The target was a bacterial response regulator.

Target sequence: MARILIVDDEVNVRMLYSEELEGEGYETLLAENVSEALAAVENDSPDLIILDIKLGDESGIDALMEIVERDKHLPVIINSAYSVYKDNFQTWAADAYIVKSVDLEPLKKKIGELLEKKGQA

Starting minibinder sequence: NPRRRLRQRLRDAAFPDFLAQIQEELVLLQQELARLLQQRAEEGATDEINAKIEKTEDEIVEAKQFIADLIAKYKAAKAQDAIDNAAEQ

Predicted complex (target, then binder):
């Protein structure tokens, strides 16, 4: 059972994603800020991270850099309302960029693709 | 189906947050365009300023399209909910 860390400062987003992904058979971990996300990476061994680039006053990109430094093989999906950054994610060492939507099928498809690729490696 | 109904309610609760975040992006882009137009009026039209204006205009169009798409997807999801909920009766 894959364990997915959801990092977003909006409680409604965390709850929606948790319910949807648990319905697909994943275990979910929730973090609302960078400190909680880093603690979860160290203590709870997530298999994939969904990371918002704007976490209140904090930068999700700075969090991404710290996560990659600690575990370069951990897949990270950037999940953002900010469409203008979608062409930049590859320079930030993220594995995918998914614009926030009420349609969660693209996110679920990408999660499956990245977890399958990780299992093959 | 209680789990499907819960997902419907959670999506409905999250939608205003998604919409507000994209609308904030649009406002910030519109403010940047106004700043660039003022800069051009004060400093003169250069290739650099004109390129930044064009890029910002393109980003505004894209943000407006994302807002329209988000609203359309939400309305479609609500319409599908009505169909699915009726089928459970």
């Amino acid at each position: 059972m894959a364990r997915i860390l959801i990092v977003d400062d909006e409680v409604n987003v965390r709850m929606l994603y948790s319910e949807e992904l648990e319905g697909e058979g994943y275990e979910t971990l929730l973090a609302e800020n960078v400190s909680e996300a880093l603690a979860a990476v160290e203590n709870d061994s997530p298999d994939l991270i969904i990371l918002d680039i704007k976490l209140g006053d904090e930068s999700g990109i700075d969090a991404l850099m710290e996560i990659v430094e600690r575990d370069k093989h951990l897949p990270v999906i950037i999940n953002s309302a900010y469409s203008v950054y979608k062409d930049n994610f590859q320079t930030w060492a993220a594995d995918a960029y998914i614009v926030k939507s009420v349609d969660l099928e693209p996110l679920k498809k990408k999660i499956g693709e990245l977890l399958e690729k990780k299992g093959q490696a | 189906n209680p789990r499907r109904r819960l997902r419907q309610r959670l999506r409905d609760a999250a939608f205003p947050d998604f919409l507000a975040q994209i609308q904030e992006e649009l406002v910030l882009l519109q403010q940047e365009l106004a700043r660039l137009l003022q800069q051009r009026a004060e400093e003169g039209a250069t290739d650099e300023i004109n390129a930044k204006i064009e890029k910002t205009e393109d980003e505004i169009v894209e943000a407006k399209q994302f807002i329209a798409d988000l609203i359309a997807k939400y309305k479609a999801a609500k319409a599908q909910d009505a169909i699915d909920n009726a089928a459970e009766q």

Nothing was measured in the laboratory: all structures and outcomes were computed predictions.

The first design changed the binder from R to F at position 11, A to Y at position 13 and E to V at position 25. In the starting sequence, the initial reference, R11 lay against target V102, A13 made a backbone hydrogen bond to target N12, and E25 hydrogen-bonded to target S83 and V84. Predicted affinity fell sharply. The binder could not be placed reliably, and although the loss of polar contacts at position 25 was a plausible cause, no substitution was isolated.

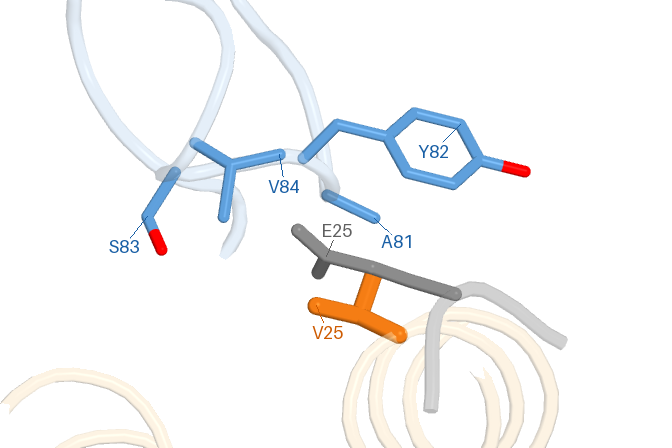
E to V at position 25 near target A81, Y82, S83 and V84, with the old side chain gray, the new one orange and target residues blue. Throughout, dashed lines are the polar contacts of just the one model drawn; the text counts only contacts that most of the models share.

The second design combined L to D at position 10, F to E at position 18 and E to L at position 25. L10 had rested on target M15, L16 and E19, F18 among target V13, L16, Y17 and K100 to V102, and E25 beside target Y82 to V84. Predicted binding was far weaker, with no dependable binding geometry. Burying carboxylates against a largely nonpolar surface was probably costly, though position 25 may also have contributed.

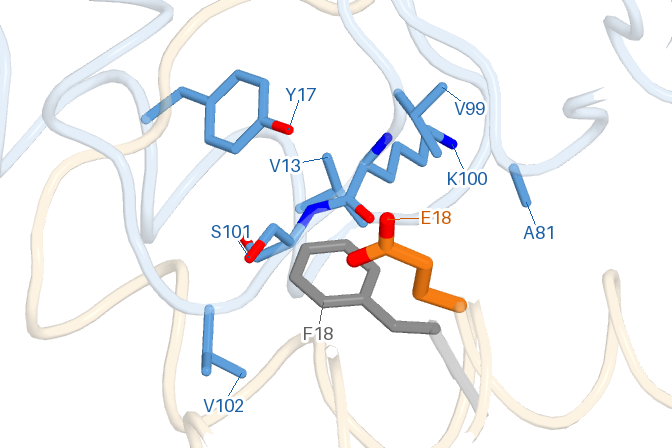
F to E at position 18, overlaid on the reference pose, among target V13, Y17 and V99 to V102.

Next came R to H at position 7, where the arginine had touched target E19 and formed a salt bridge with target E20. Computed binding went down steeply, and the arrangement of the complex became uncertain. Histidine, shorter and mostly uncharged, presumably could not replace arginine at this acidic patch.

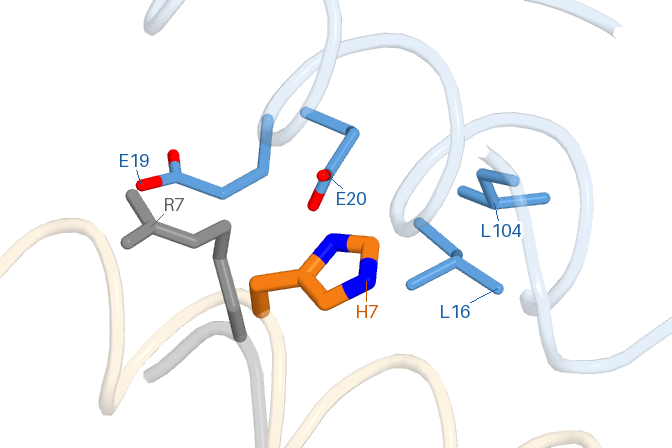
R to H at position 7, overlaid on the reference pose, near target L16, E19 and E20.

On the binder's second helix, Y to M at position 74 replaced a ring that lay against target V102. The modelled interaction got much weaker. No reliable placement emerged, suggesting that this reference depended on aromatic cover near target V102.

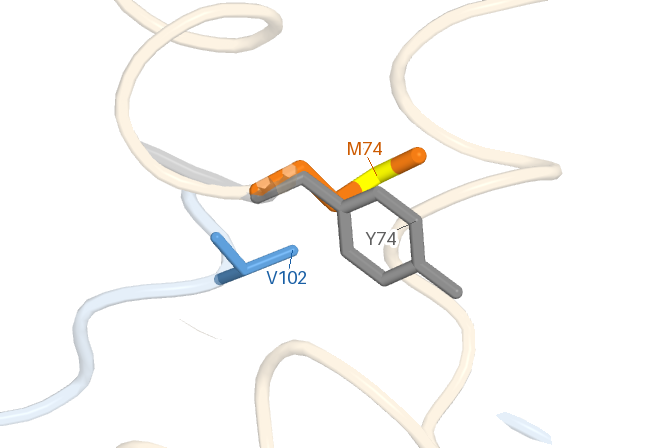
Y to M at position 74, overlaid on the reference pose, beside target V102.

The fifth design carried R to W at position 11, F to Y at position 15 and E to L at position 62. R11 and F15 had both contacted target V102, while E62 only grazed target S83. Predicted affinity fell. The new contacts were too uncertain to explain the decline or assign it to one substitution.

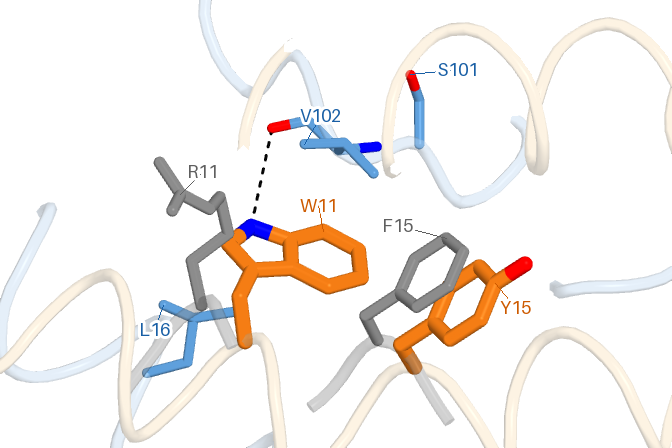
R to W at position 11 and F to Y at position 15, near target L16, S101 and V102.

K to N at position 73 altered a residue in marginal contact with target S101, V102 and D103. Computed binding was essentially unchanged, and the starting sequence remained the reference. The asparagine skimmed target S101 and V102, consistent with a position contributing little in this setting. Elsewhere, binder E24 lost its salt bridge to target K54 without evident cost.

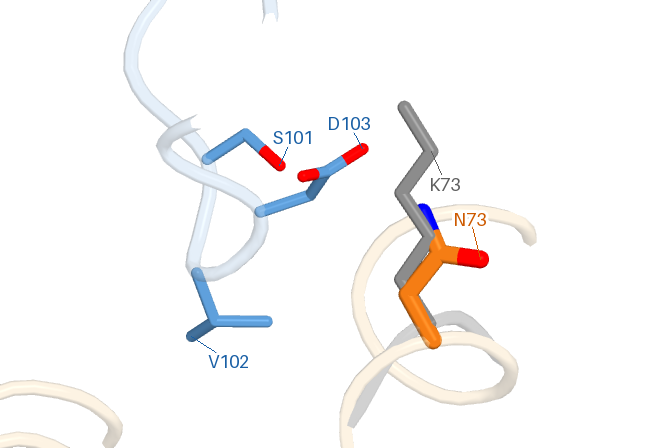
K to N at position 73 beside target S101, V102 and D103.

The seventh design paired F to K at position 18 with Q to W at position 21. F18 had filled the space between target V13, L16 and Y17 and the target's K100 to V102 loop, and Q21 had touched target A81 and hydrogen-bonded to target K100. The modelled interface deteriorated severely, leaving no trustworthy pose. Both designs with a charge at position 18 thus fared badly, suggesting a need for a hydrophobic residue, although neither changed that position alone.

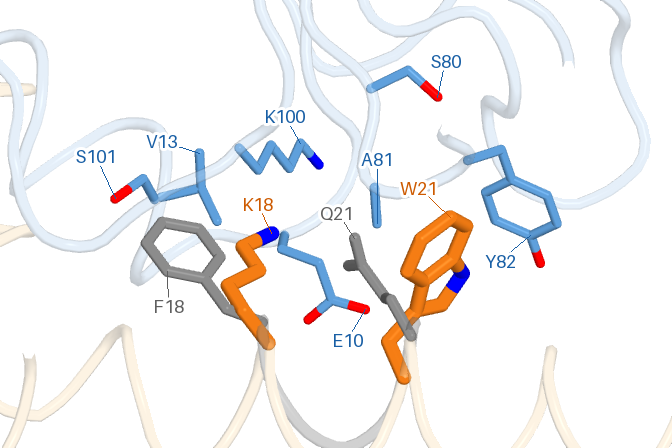
F to K at position 18 and Q to W at position 21, overlaid on the reference pose, near target V13, A81, Y82 and K100.

In the eighth design, I to H at position 22 replaced a side chain resting on target A81. Predicted affinity rose greatly, and this design became the reference. The histidine kept that contact and hydrogen-bonded to the backbone of target K100, while binder K73 gained a salt bridge to target D103. A ring able both to pack and to satisfy a backbone polar group probably anchored the binder as isoleucine could not.

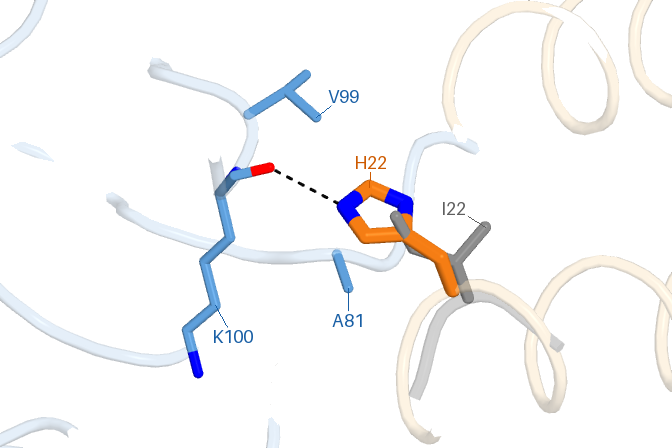
I to H at position 22 with target A81, V99 and K100.

On that background, E to N at position 25 replaced the glutamate that lay on target Y82 and hydrogen-bonded to target S83 and V84. Predicted binding was stronger, and the substitution was carried forward. The asparagine sat against target A81, Y82 and S83, bonding to both the backbone and side chain of that serine, and binder L29 now reached target V84. The shorter, neutral side chain may have let the helix settle closer while preserving hydrogen bonding.

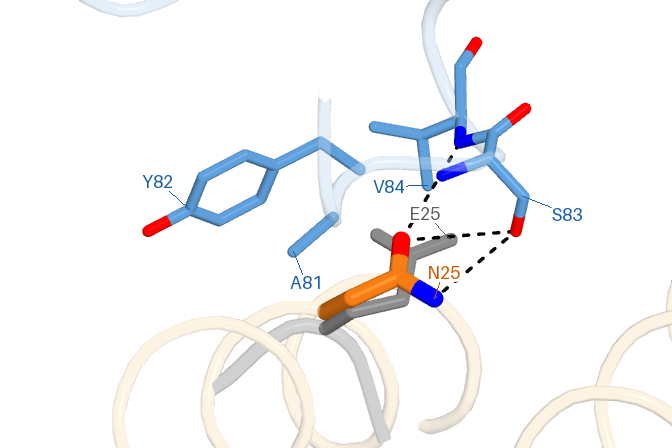
E to N at position 25 against target A81, Y82, S83 and V84.

The tenth design made the substitution R to S at position 11, where arginine had leaned on target V102. Computed binding went down, so arginine was retained. Serine scarcely reached target L16 and V102, and binder K73 lost its packing against target D103. Despite a new hydrogen bond from binder R3 to the backbone of target E19, the interface appeared to miss the arginine's long side chain.

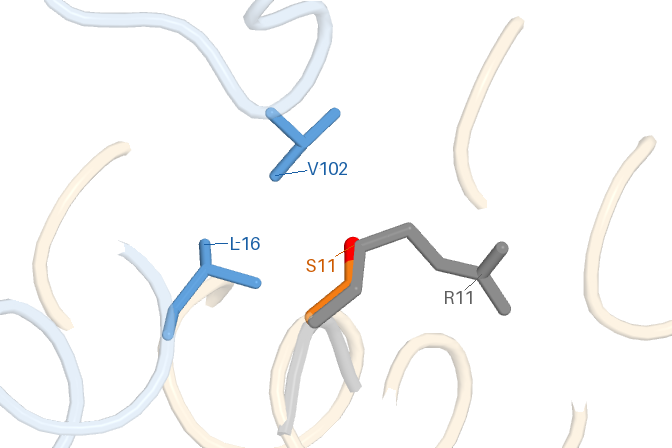
R to S at position 11 near target L16 and V102.

The next design combined N to Y at position 25, L to D at position 28 and V to E at position 61. N25 had hydrogen-bonded to target S83, L28 had covered target Y82 and V84, and V61 had no consistent partner. Predicted affinity held about level, and the reference stood. Y25 hydrogen-bonded to target S83 and V84, and D28 to target Y82, while binder Q21 and E24 lost interactions with that tyrosine. Gains and losses may have cancelled.

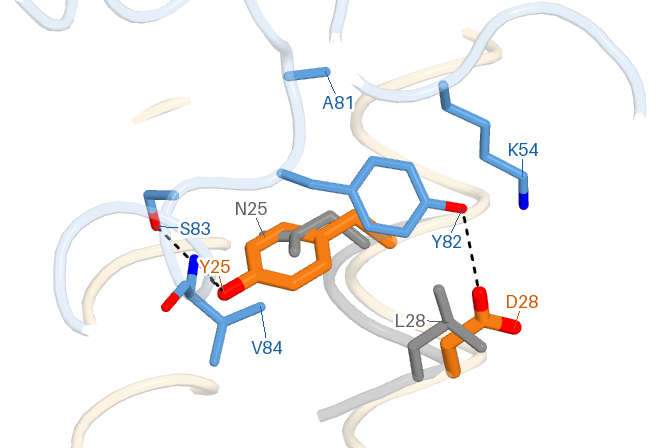
N to Y at position 25 and L to D at position 28, near target K54 and A81 to V84.

The twelfth design introduced D to I at position 17 and A to F at position 77. D17 had hydrogen-bonded to target N12 but sat near the like charge of target E10, and A77 had made no lasting contact. The modelled interface improved, and both substitutions entered the reference. I17 lay against target E10 and V13, and F77 against target V102 and D103. Binder R11 gained a salt bridge to target E20, although binder A13 and A14 lost contacts. Relief of charge repulsion, added aromatic packing or both could have been responsible.

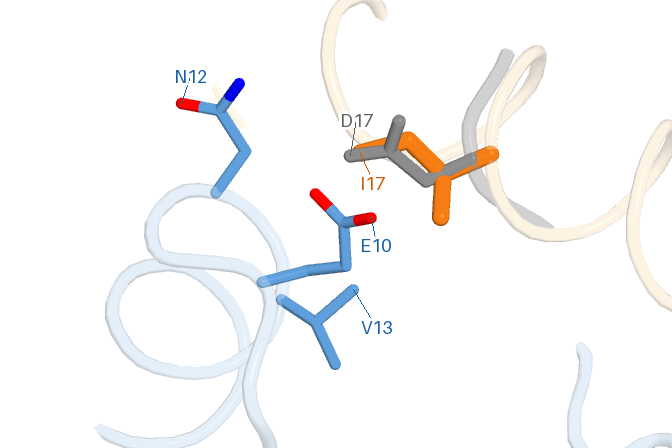
D to I at position 17 beside target E10, N12 and V13.

A to L at position 14 was then tested with E to Q at position 62 and F to N at position 66. A14 had only brushed target N12 and L16, E62 had no regular contact, and F66 lay on target V99. Computed binding went up, making this the new reference. L14 fitted against target N12, V13 and L16, Q62 stayed unengaged, and N66 still met target V99. Binder R7 and R11 also reached target L16, while binder F15 left target V102. Better filling at position 14 was the likeliest explanation, but it was not tested separately.

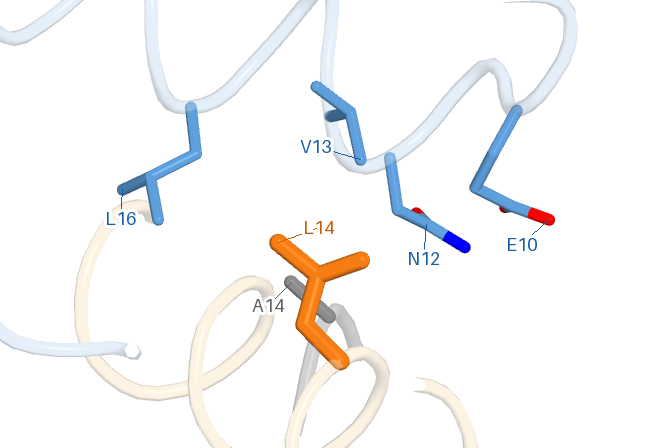
A to L at position 14 with target E10, N12, V13 and L16.

I to R at position 17 exchanged a side chain that rested against target E10. The modelled interaction was about as strong as before, and isoleucine stayed. Arginine preserved the contact and added a salt bridge to that glutamate, a gain perhaps offset by the cost of desolvating and ordering the charged groups.

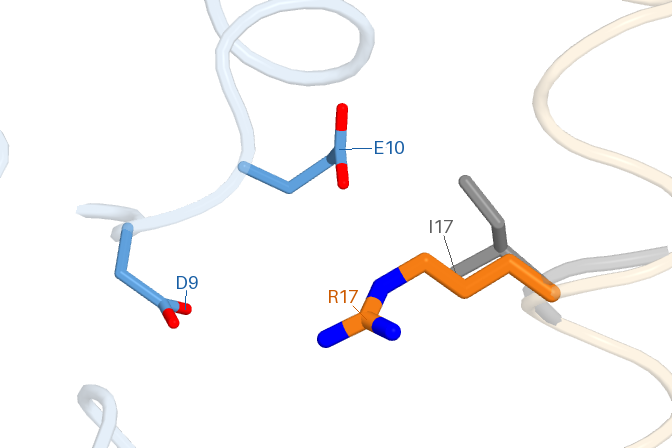
I to R at position 17 near target D9 and E10.

The fifteenth design joined K to V at position 73 with Y to M at position 74. K73 had formed a salt bridge with target D103, whereas Y74 by now hardly met target V102. Predicted binding showed little change, and neither substitution was kept. V73 touched target D103 without a charge pair, M74 remained peripheral, and binder F18 gained contact with target V102. The same methionine had been very costly in the starting sequence, so the intervening changes, possibly F77 covering target V102, seemed to have made the tyrosine dispensable.

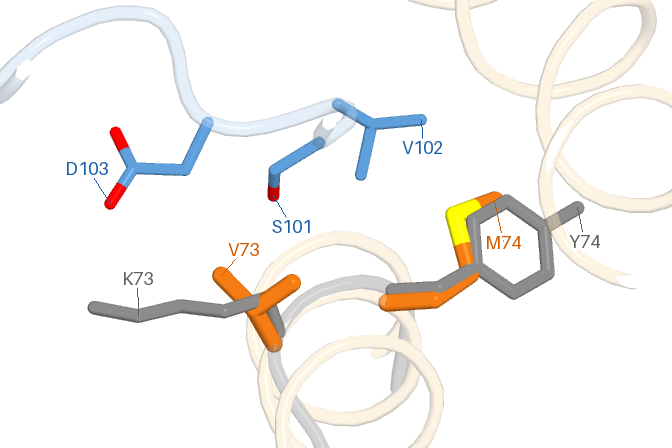
K to V at position 73 and Y to M at position 74, beside target S101, V102 and D103.

L to F at position 14 replaced the leucine seated on target N12, V13 and L16. Predicted affinity fell by a wide margin, and leucine was retained. The ring kept those contacts and extended to target V102, but binder R11 lost its contact with target L16 and its salt bridge to target E20, and binder R3 no longer lay against target E19. The bulkier residue probably displaced the helix, outweighing the contacts gained elsewhere.

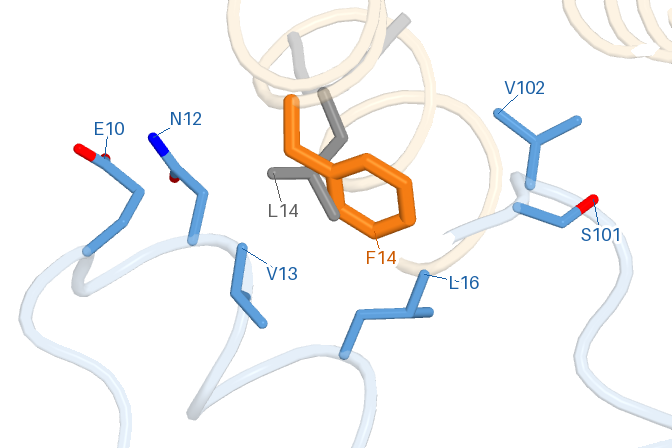
L to F at position 14 among target N12, V13, L16 and V102.

Another design paired L to K at position 6 with Q to M at position 21. L6 had been at the fringe of target M15 and E19, and Q21 had lain on target Y82. Computed binding stayed roughly where it was, leaving the reference in place. M21 kept the tyrosine contact, and K6 formed a salt bridge with target E19 as binder R7 lost its own, suggesting that one charge pair merely replaced another.

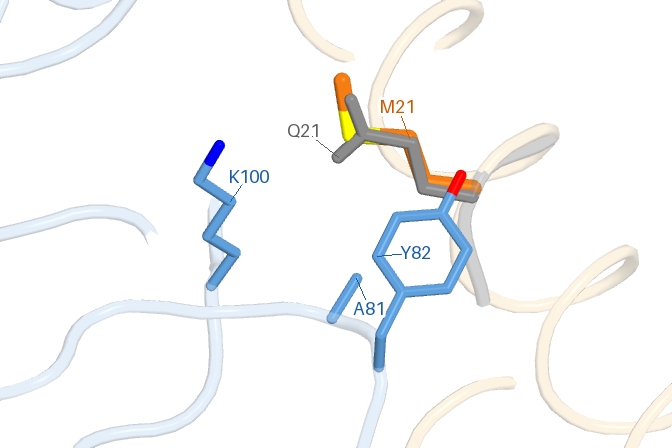
Q to M at position 21 near target A81, Y82 and K100.

The best design overall was the thirteenth, with far stronger predicted binding than the start. It carried the new residues L14, I17, H22, N25, Q62, N66 and F77.

Final sequence: NPRRRLRQRLRDALFPIFLAQHQENLVLLQQELARLLQQRAEEGATDEINAKIEKTEDEIVQAKQNIADLIAKYKAFKAQDAIDNAAEQ

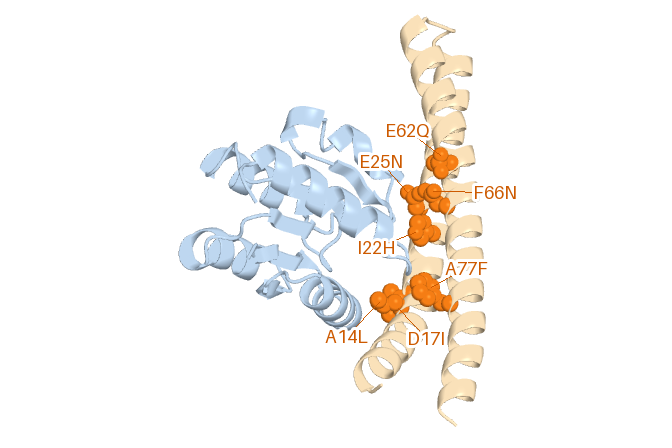
The final complex, with the target pale blue, the binder pale orange and side chains that differ from the start as orange spheres.

Taken together, the predictions favored a first binder helix with a hydrophobic center, in which L10, L14 and F18 covered the target surface around V13, M15 and L16. At one end, long basic side chains at binder positions 3, 7 and 11 met target E19 and E20. At the other, the clearest single gains came from polar residues that both packed and bonded to the target backbone: histidine at position 22 for target K100, and asparagine at position 25 for target A81 to V84. On the second helix, binder L70 and F77 covered target V102, and an aromatic residue at position 74 or 77 appeared useful. The predictions disfavored shortening the arginines at positions 7 and 11 or enlarging leucine 14 to phenylalanine. With less certainty, because the substitutions came in groups, they also argued against charge at positions 10 and 18, an acid at position 17, and a side chain unable to hydrogen-bond at position 25. New salt bridges from positions 6 and 17 brought no clear predicted benefit.